Designing an antibody Fv against antibiotic biosynthesis monooxygenase

The target is a bacterial antibiotic biosynthesis monooxygenase, and the site lies on its helices.

Target sequence: MSQIAIIVEFQLEPGKQAQFEKLIRAHAERSLKEEKGCLRFEVLQAIDSDGSLIADCIWLTELYESAEAVKEHEDSPRMPILGEAIGSLVANKRLIKAAII

Starting Fv: VH: DVQLQESGPSLVKPSQTLSLTCSVTGDSSKMYIWSWIRKFPGNRLEYMGFVLLTGKSGYNPSLKSRISITRDTSKNQYYLDLNSVTTEDTATYYCANLFRSYWGQGTLVTVSA VL: DIVLTQSPATLSVTPGNSVSLSCRASQSIDESLHWYQQKSHESPRLLIKYADELESGIPSRFSGSGSGTDFTLSINSVETEDFGMYFCQQSFEEPFTFGGGTKLEIK

Modelled complex:
Amino acid sequence: MSQIAIIVEFQLEPGKQAQFEKLIRAHAERSLKEEKGCLRFEVLQAIDSDGSLIADCIWLTELYESAEAVKEHEDSPRMPILGEAIGSLVANKRLIKAAII
Amino acid sequence: DVQLQESGPSLVKPSQTLSLTCSVTGDSSKMYIWSWIRKFPGNRLEYMGFVLLTGKSGYNPSLKSRISITRDTSKNQYYLDLNSVTTEDTATYYCANLFRSYWGQGTLVTVSA
Amino acid sequence: DIVLTQSPATLSVTPGNSVSLSCRASQSIDESLHWYQQKSHESPRLLIKYADELESGIPSRFSGSGSGTDFTLSINSVETEDFGMYFCQQSFEEPFTFGGGTKLEIK
Repeated sequence: MSQIAIIVEFQLEPGKQAQFEKLIRAHAERSLKEEKGCLRFEVLQAIDSDGSLIADCIWLTELYESAEAVKEHEDSPRMPILGEAIGSLVANKRLIKAAII
Repeated sequence: DVQLQESGPSLVKPSQTLSLTCSVTGDSSKMYIWSWIRKFPGNRLEYMGFVLLTGKSGYNPSLKSRISITRDTSKNQYYLDLNSVTTEDTATYYCANLFRSYWGQGTLVTVSA
Repeated sequence: DIVLTQSPATLSVTPGNSVSLSCRASQSIDESLHWYQQKSHESPRLLIKYADELESGIPSRFSGSGSGTDFTLSINSVETEDFGMYFCQQSFEEPFTFGGGTKLEIK
């Protein structure tokens, strides 16, 4: 059974970071509390190599106990609700899914 | 802009199936949840259920045995079927994408012998 | 089901005055509470989403507050076009229920 990591990079529209953080932090907290297969869900402020903040760039790092746990997360009605809530706040999104080896 | 329009019969007999269509025009590319809501006489709103673009549906438990909400993405249409209607199903029916403030204008359906 | 209780059922106000409408949830719904206005013969119109986010195109005299179980819609300096029904709705847990409504009418 392989644990699965999900990494998401969000590029946000200017001036939208506070609103986005409110919604995404609530999503992270609920995923950890309610999904037993969700082992980690962190909301990260992007920084450059010097440690300076990269504005309007937020990352998520998520860890799930199995591919089935990921499917349960992705199939939740909360996911499209979140998608609609954040849609106007996000300029670009990149998602990486990887197995722990 | 996005526009929603309900269509279907305005009169249905008891025990029949009420079938309504929601036709969506305009740019709905970021709208993922399509809902049906009804307003009873006396101004009470009831959330009936939804369908996602994936085809997955969720229904109000009070209607679960009688309701089906489906979609045809090629036509950008969303459908409500409510089986075994009674006079208590008389209401104005709305389709909506609630979280983006888009509602149809509503269609009154009367259930009467 | 999550029950949303709106109070008062009817609120009479003289234009120019300010009012507050209450919505109370039967369990915590975080900030997943939305406010709609519905005038006679019209479809509902979204005013506030996620407790305090003003929808685009809605006048700034409308505002929302609250979290958990207690939510408030405030209308600062009510105008004549504001009279009608106001409903809260939650999106925390299926089914996404509505409150019973508050009628705002001229005093």

Every structure and binding effect described here is a computed prediction, not a measurement. Numbering is sequential along each chain. Antibody residues are marked VH or VL, and unmarked residues belong to the target.

At the outset, VH mainly faces the stretch from P77 to E84, while VL reaches Q19, K22, L23, R30, I81 and A85. Each design edits the best sequence so far, called the parent sequence, and is compared with it.

1. Which bin does VL F92Y + VL E94L belong in: stronger binder, weaker binder, or no change? Prediction: stronger binder. Both edits lie in CDR-L3. The tyrosine keeps phenylalanine's packing and backbone hydrogen bond with R30 and adds another hydrogen bond to it. The glutamate only grazes P77, whereas leucine settles against the nonpolar I81. VH F99 also gains contact with E84 and A85, though VH I33 loses its backbone bond to E84. Either edit could supply the gain, and both carry forward.

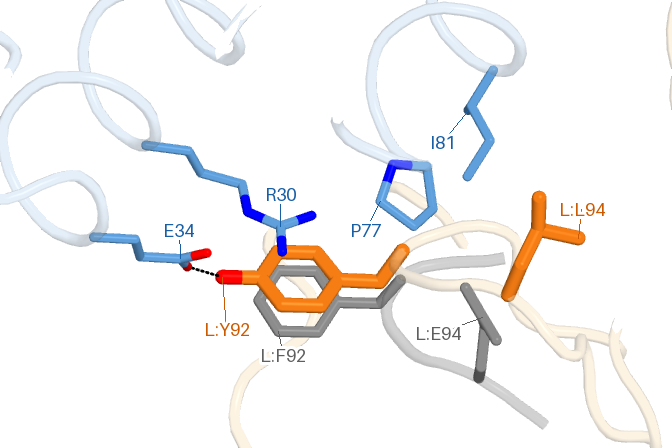
VL F92Y + VL E94L near R30, E34, P77 and I81, with old side chains gray, new ones orange and target residues blue. Dashes in these pictures mark polar contacts in a single prediction; some don't hold up in repeat predictions, and the text doesn't count them.

2. Where does VH R100Y stand relative to the parent sequence in binding the target? Prediction: about level with it. Arginine at this CDR-H3 position only brushes E84, while the tyrosine rests against it. The added contact brings no clear benefit here, so the parent sequence stays.

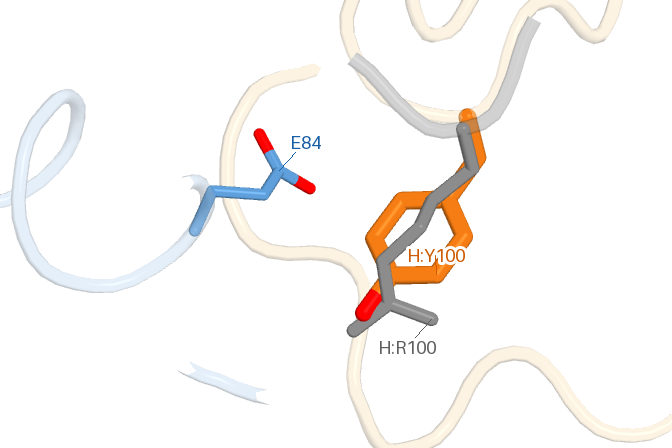
VH R100Y beside target E84.

3. Can we order VH L53R + VL F96L without worrying about losing binding? Prediction: no, binding likely drops sharply. In CDR-L3, the phenylalanine ring lies against I81, which the smaller leucine hardly reaches. Neither side chain at VH 53, in CDR-H2, holds a lasting contact with the target. VH F99 also loses A85. Looser nonpolar packing may contribute, but this design cannot separate the edits.

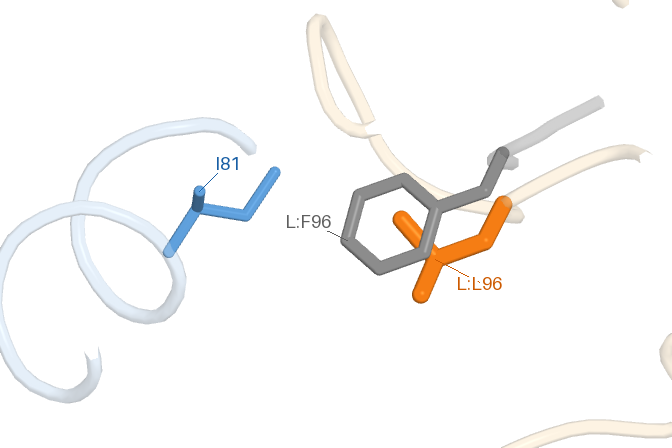
VL F96L beside target I81.

4. Is VL F96L alone a stronger binder, a weaker binder, or no different? Prediction: weaker binder. Leucine again fails to replace the ring against I81, and the return of the backbone bond between VH I33 and E84 does not compensate. The ring's reach probably matters. The milder drop suggests that VH L53R does additional harm in design 3, despite having no stable target contact.

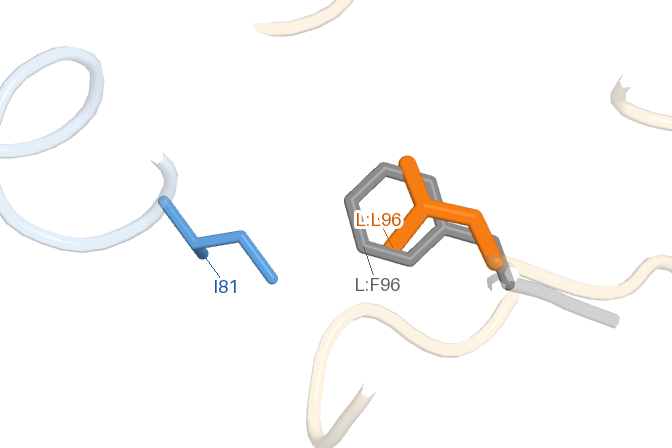
The single edit VL F96L with target I81.

5. Where would you place VH Y32N + VL Y92E against the parent sequence? Prediction: far behind it. In CDR-H1, asparagine keeps the backbone bond to E84 but gives up tyrosine's packing against G83 and E84. At VL 92, glutamate trades the packing and hydrogen bonds with R30 for a salt bridge. A complementary charge may be a poor substitute for a fitted ring, although two rings disappear together here.

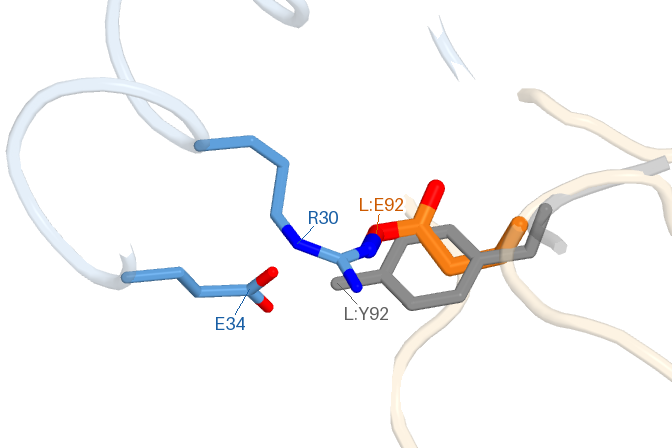
VL Y92E with target R30 and E34.

6. Could we order VH L52R and expect to keep binding? Prediction: no, binding likely drops. Like leucine, arginine at this CDR-H2 position contacts P80, and it adds hydrogen bonds to the backbone of E74 and D75. However, VH F99 loses its packing with A85, and VL L94 with I81. Polar groups must shed water to pair up, so the new bonds may not repay those losses.

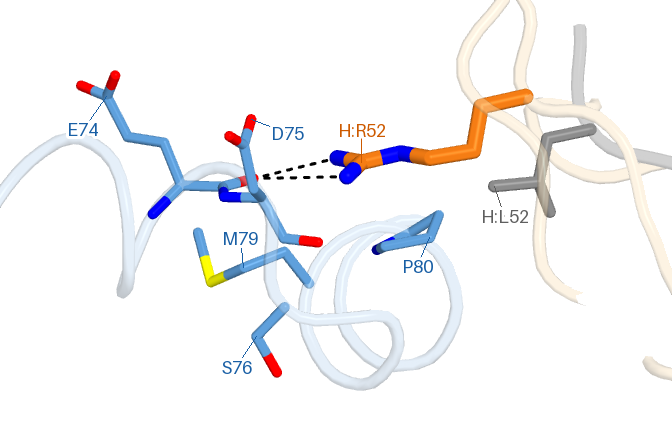
VH L52R among target E74, D75, S76, M79 and P80.

7. How would you sort VH Y32L + VH I33Y + VL E93D: stronger, weaker, or unchanged? Prediction: weaker binder. Leucine at VH 32 holds E84 but loses G83. Tyrosine at VH 33 keeps I81 and E84 and gains a backbone bond to the latter, but leaves P80. New salt bridges join VL D93 to R30 and VH R100 to E84. The lost CDR-H1 packing may outweigh them, though no edit can be singled out.

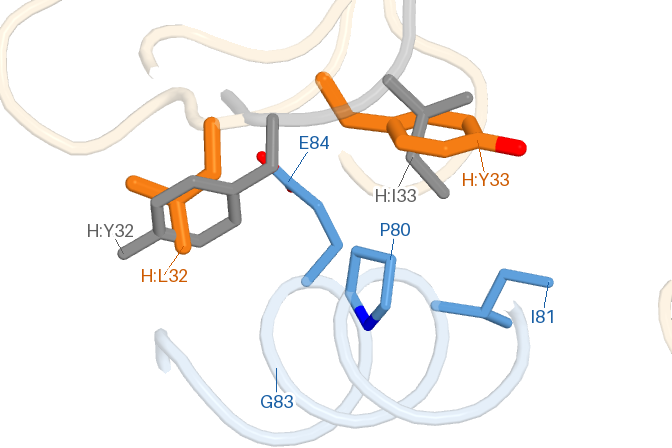
VH Y32L + VH I33Y with target P80, I81, G83 and E84.

8. How does VH Y32K + VL E31K + VL E53K compare with the parent sequence? Prediction: far behind it. The two glutamates, in CDR-L1 and CDR-L2, form salt bridges with K22. After the edits, VL K31 falls out of contact, VL K53 puts a positive charge near K22, and VL D52 loses its own bridge. VL Y50 also leaves L23, and VH 32 loses G83. Charge reversal around K22 is a plausible cause.

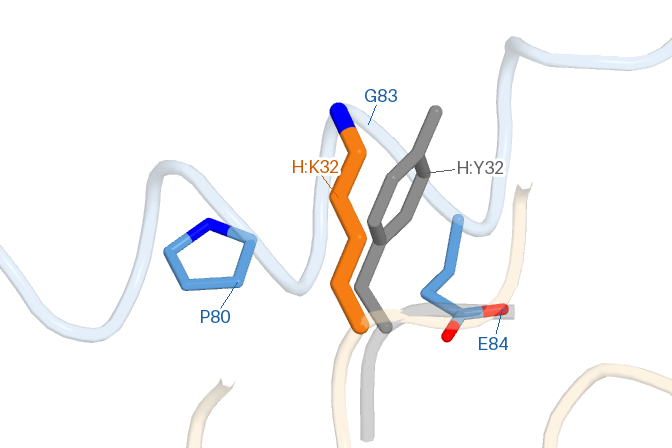
VH Y32K with target P80, G83 and E84.

9. Is VH I33F + VL Y92A safe to order? Prediction: no, binding likely falls steeply. In the parent sequence, the isoleucine covers P80, I81 and E84, and the tyrosine holds R30. One edit adds bulk, and the other removes a ring and its hydroxyl. This complex cannot be modelled reliably, so its contacts offer no explanation.

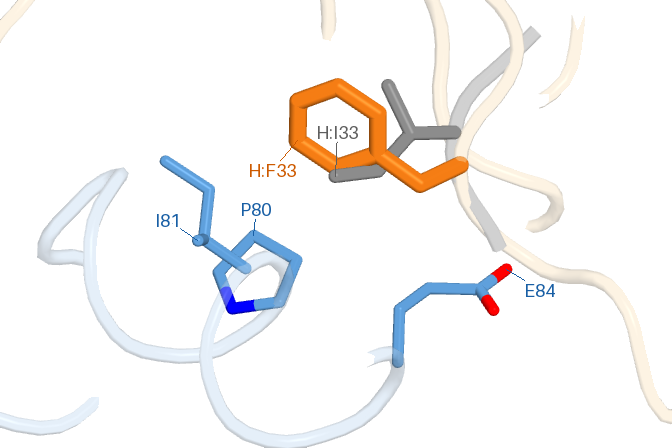
VH I33F with target P80, I81 and E84.

10. Does VL E53D strengthen binding, weaken it, or leave it unchanged? Prediction: essentially no change. Aspartate keeps the negative charge but is one carbon shorter, and the salt bridge to K22 fades to a glancing contact. This particular bridge appears dispensable, perhaps because other acidic residues lie nearby. The parent sequence stays.

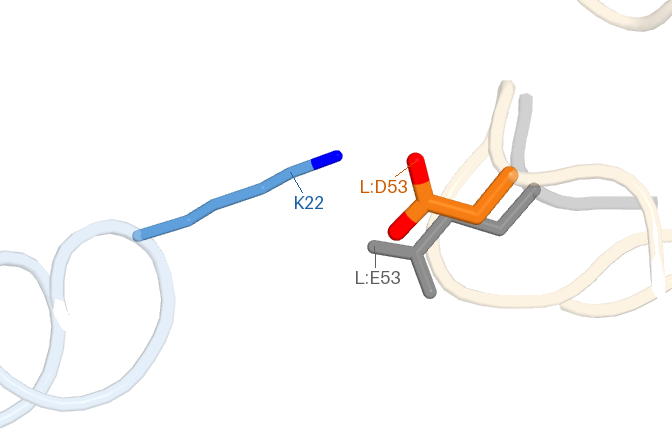
VL E53D beside target K22.

11. Where does VH M31Q + VL E93D stand against the parent sequence? Prediction: roughly level with it. Methionine and glutamine at this CDR-H1 position both merely skim E84. In CDR-L3, aspartate exchanges glutamate's faint contact with I81 for a salt bridge to R30. As in design 7, that bridge comes without an overall gain, and neither edit is kept.

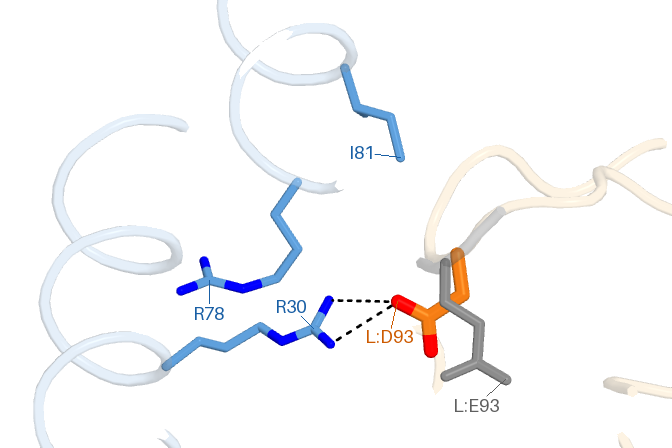
VL E93D with target R30, R78 and I81.

12. Can we order VH Y32N + VH T54D + VH R100Y without sacrificing binding? Prediction: yes, binding should improve. Asparagine gives up packing against G83 and E84 but keeps the backbone bond. VH Y100 now rests against E84, and VH I33 regains its backbone bond there. VH 54, in CDR-H2, makes no lasting target contact before or after. Since VH R100Y alone is neutral in design 2, the gain seems to need at least one other edit, and the contacts do not reveal which. All three carry forward.

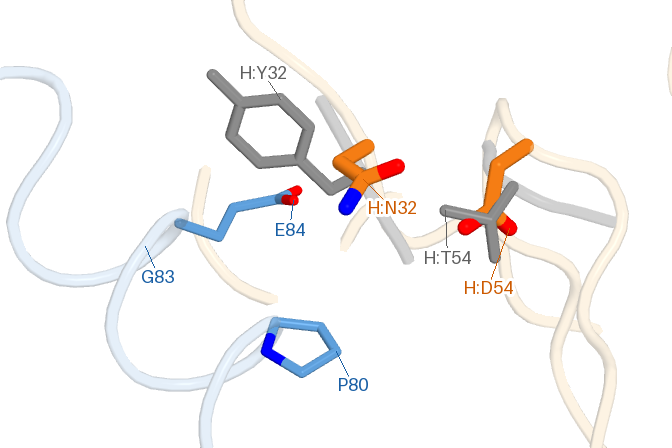
VH Y32N + VH T54D with target P80, G83 and E84.

13. Which bin takes VH N32R: stronger binder, weaker binder, or no change? Prediction: no appreciable change. Arginine's long side chain restores packing against G83 and E84, while the backbone bond persists, as it does with every residue tried here. Side-chain packing at VH 32 seems to add little in this setting, and asparagine stays.

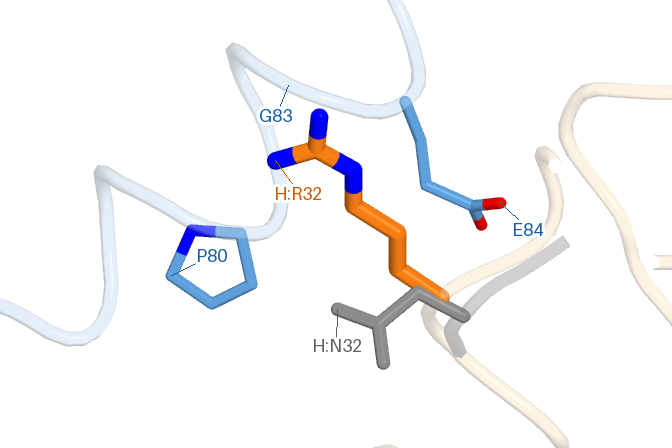
VH N32R with target P80, G83 and E84.

14. Where does VH N97K + VL Y50I land relative to the parent sequence? Prediction: far behind it. In CDR-H3, asparagine hydrogen-bonds to E84, but lysine finds no stable target partner despite its opposite charge. In CDR-L2, isoleucine keeps L23 and adds A85 but loses tyrosine's backbone bond with K22. VH I33 also lets go of E84, and VL E53 loses its bridge to K22. Disturbing both regions probably outweighs the new packing of VH F50 against P77 and VH L98 against I81.

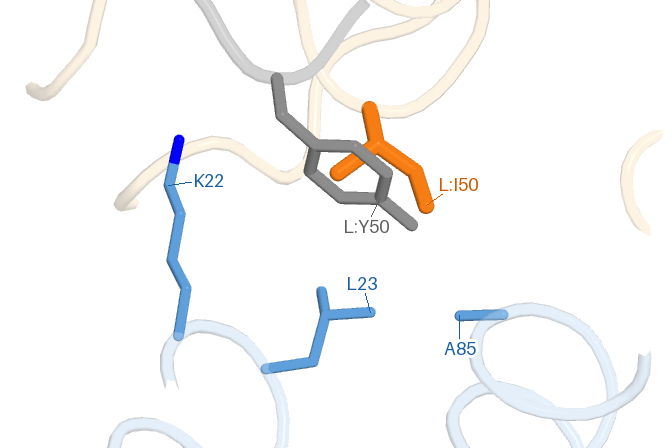
VL Y50I with target K22, L23 and A85.

15. Could we order VH I33F alone without fear of weaker binding? Prediction: yes, binding should improve. In this parent sequence, isoleucine contacts P80 and E84. Phenylalanine keeps both, along with the backbone bond, and also reaches I81, although VL E31 loosens from K22. The broad ring probably covers this patch of helix more fully. That casts suspicion on VL Y92A in design 9, though the parent sequence there differs. VH I33F carries forward.

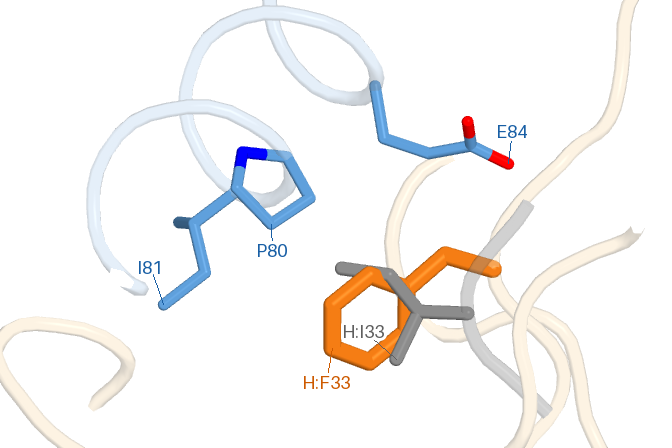
The single edit VH I33F with target P80, I81 and E84.

16. Is VH N32Y + VH Y100R + VL E31D stronger, weaker, or unchanged? Prediction: a much weaker binder. VH 32 keeps only its backbone bond. Arginine at VH 100 replaces tyrosine's packing against E84 with a salt bridge, and VL D31 turns a faint contact with K22 into packing and another bridge. Losing the VH 100 ring may matter, but the contacts do not explain so large a drop.

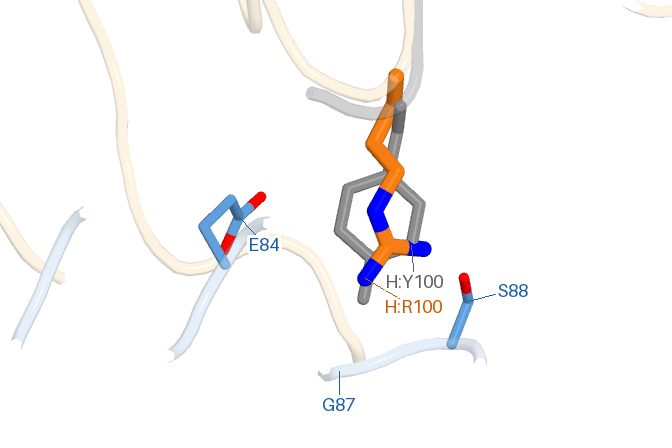
VH Y100R with target E84, G87 and S88.

17. How does VH F33L + VH Y100R + VL L94Q compare with the parent sequence? Prediction: behind it. Leucine at VH 33 holds P80 and E84 but misses I81, which the polar glutamine at VL 94 scarcely contacts. Arginine leaves E84 and only brushes G87 and S88. VL E31 regains K22, but thinner coverage of I81 and E84 plausibly costs more.

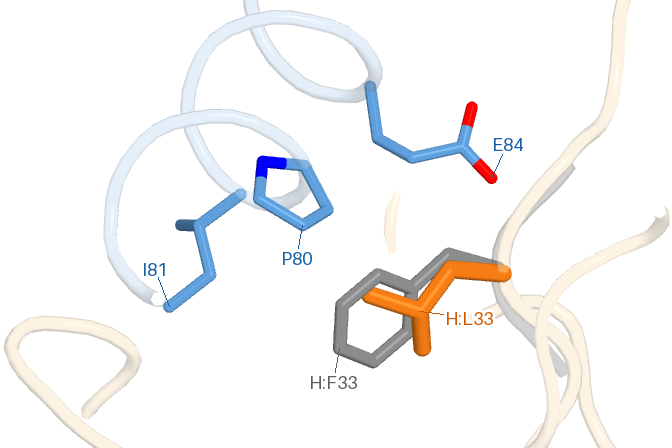
VH F33L with target P80, I81 and E84.

18. Can we order VH F33L + VH L52K + VH Y100S and count on keeping binding? Prediction: no, binding likely drops a great deal. Leucine keeps P80 and the backbone bond but loses the ring's packing against I81 and E84. Lysine at VH 52 largely withdraws from P80, and the small serine loses tyrosine's contact with E84. Each edit removes packing from the same helix, so they may share the cost.

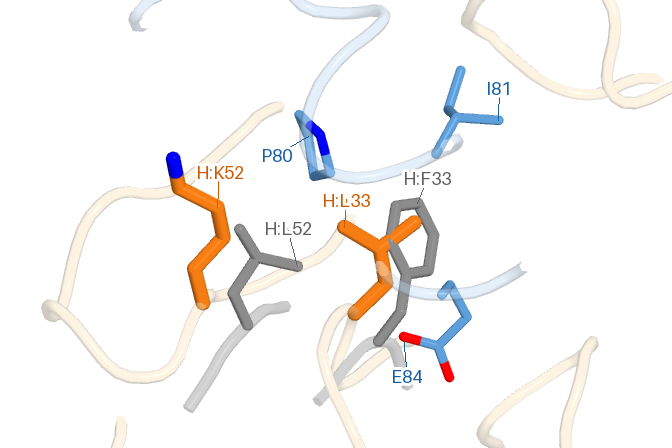
VH F33L + VH L52K with target P80, I81 and E84.

The best overall is design 15, which carries VH Y32N + VH I33F + VH T54D + VH R100Y + VL F92Y + VL E94L. It is predicted to bind far better than the starting Fv, and its interface is modelled with confidence.

Final Fv: VH: DVQLQESGPSLVKPSQTLSLTCSVTGDSSKMNFWSWIRKFPGNRLEYMGFVLLDGKSGYNPSLKSRISITRDTSKNQYYLDLNSVTTEDTATYYCANLFYSYWGQGTLVTVSA VL: DIVLTQSPATLSVTPGNSVSLSCRASQSIDESLHWYQQKSHESPRLLIKYADELESGIPSRFSGSGSGTDFTLSINSVETEDFGMYFCQQSYELPFTFGGGTKLEIK

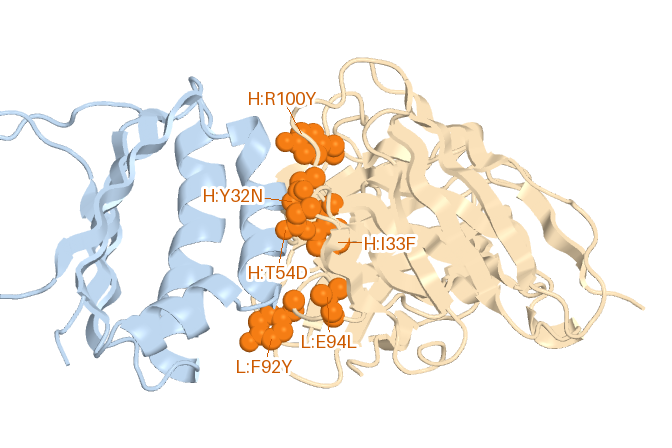
The whole final complex, with the target pale blue, the Fv pale orange and side chains that differ from the start as orange spheres.

What does this target want from a binder? The predictions favor aromatic and other nonpolar side chains over the helix from P80 to A85. VH F33 spans P80, I81 and E84, with VH L52 against P80 and VH F99, VL L94 and VL F96 around I81. Single edits support VH F33, VH L52 and VL F96 most directly. E84 takes packing from VH Y100, a hydrogen bond from VH N97, and backbone bonds from VH 32 and VH 33. VH 32 accepts asparagine or arginine about equally.

Elsewhere, on the evidence of combined edits, the predictions favor tyrosine at VL 92 against R30, tyrosine at VL 50 beside K22 and L23, and acidic residues near K22, such as VL D52 and VL E53, where aspartate also serves. They disfavor positive charges near K22, lysine or arginine at VH 52, and smaller replacements for the rings at VH 33, VL 92 and VL 96. They give no support to trading close packing for an extra salt bridge.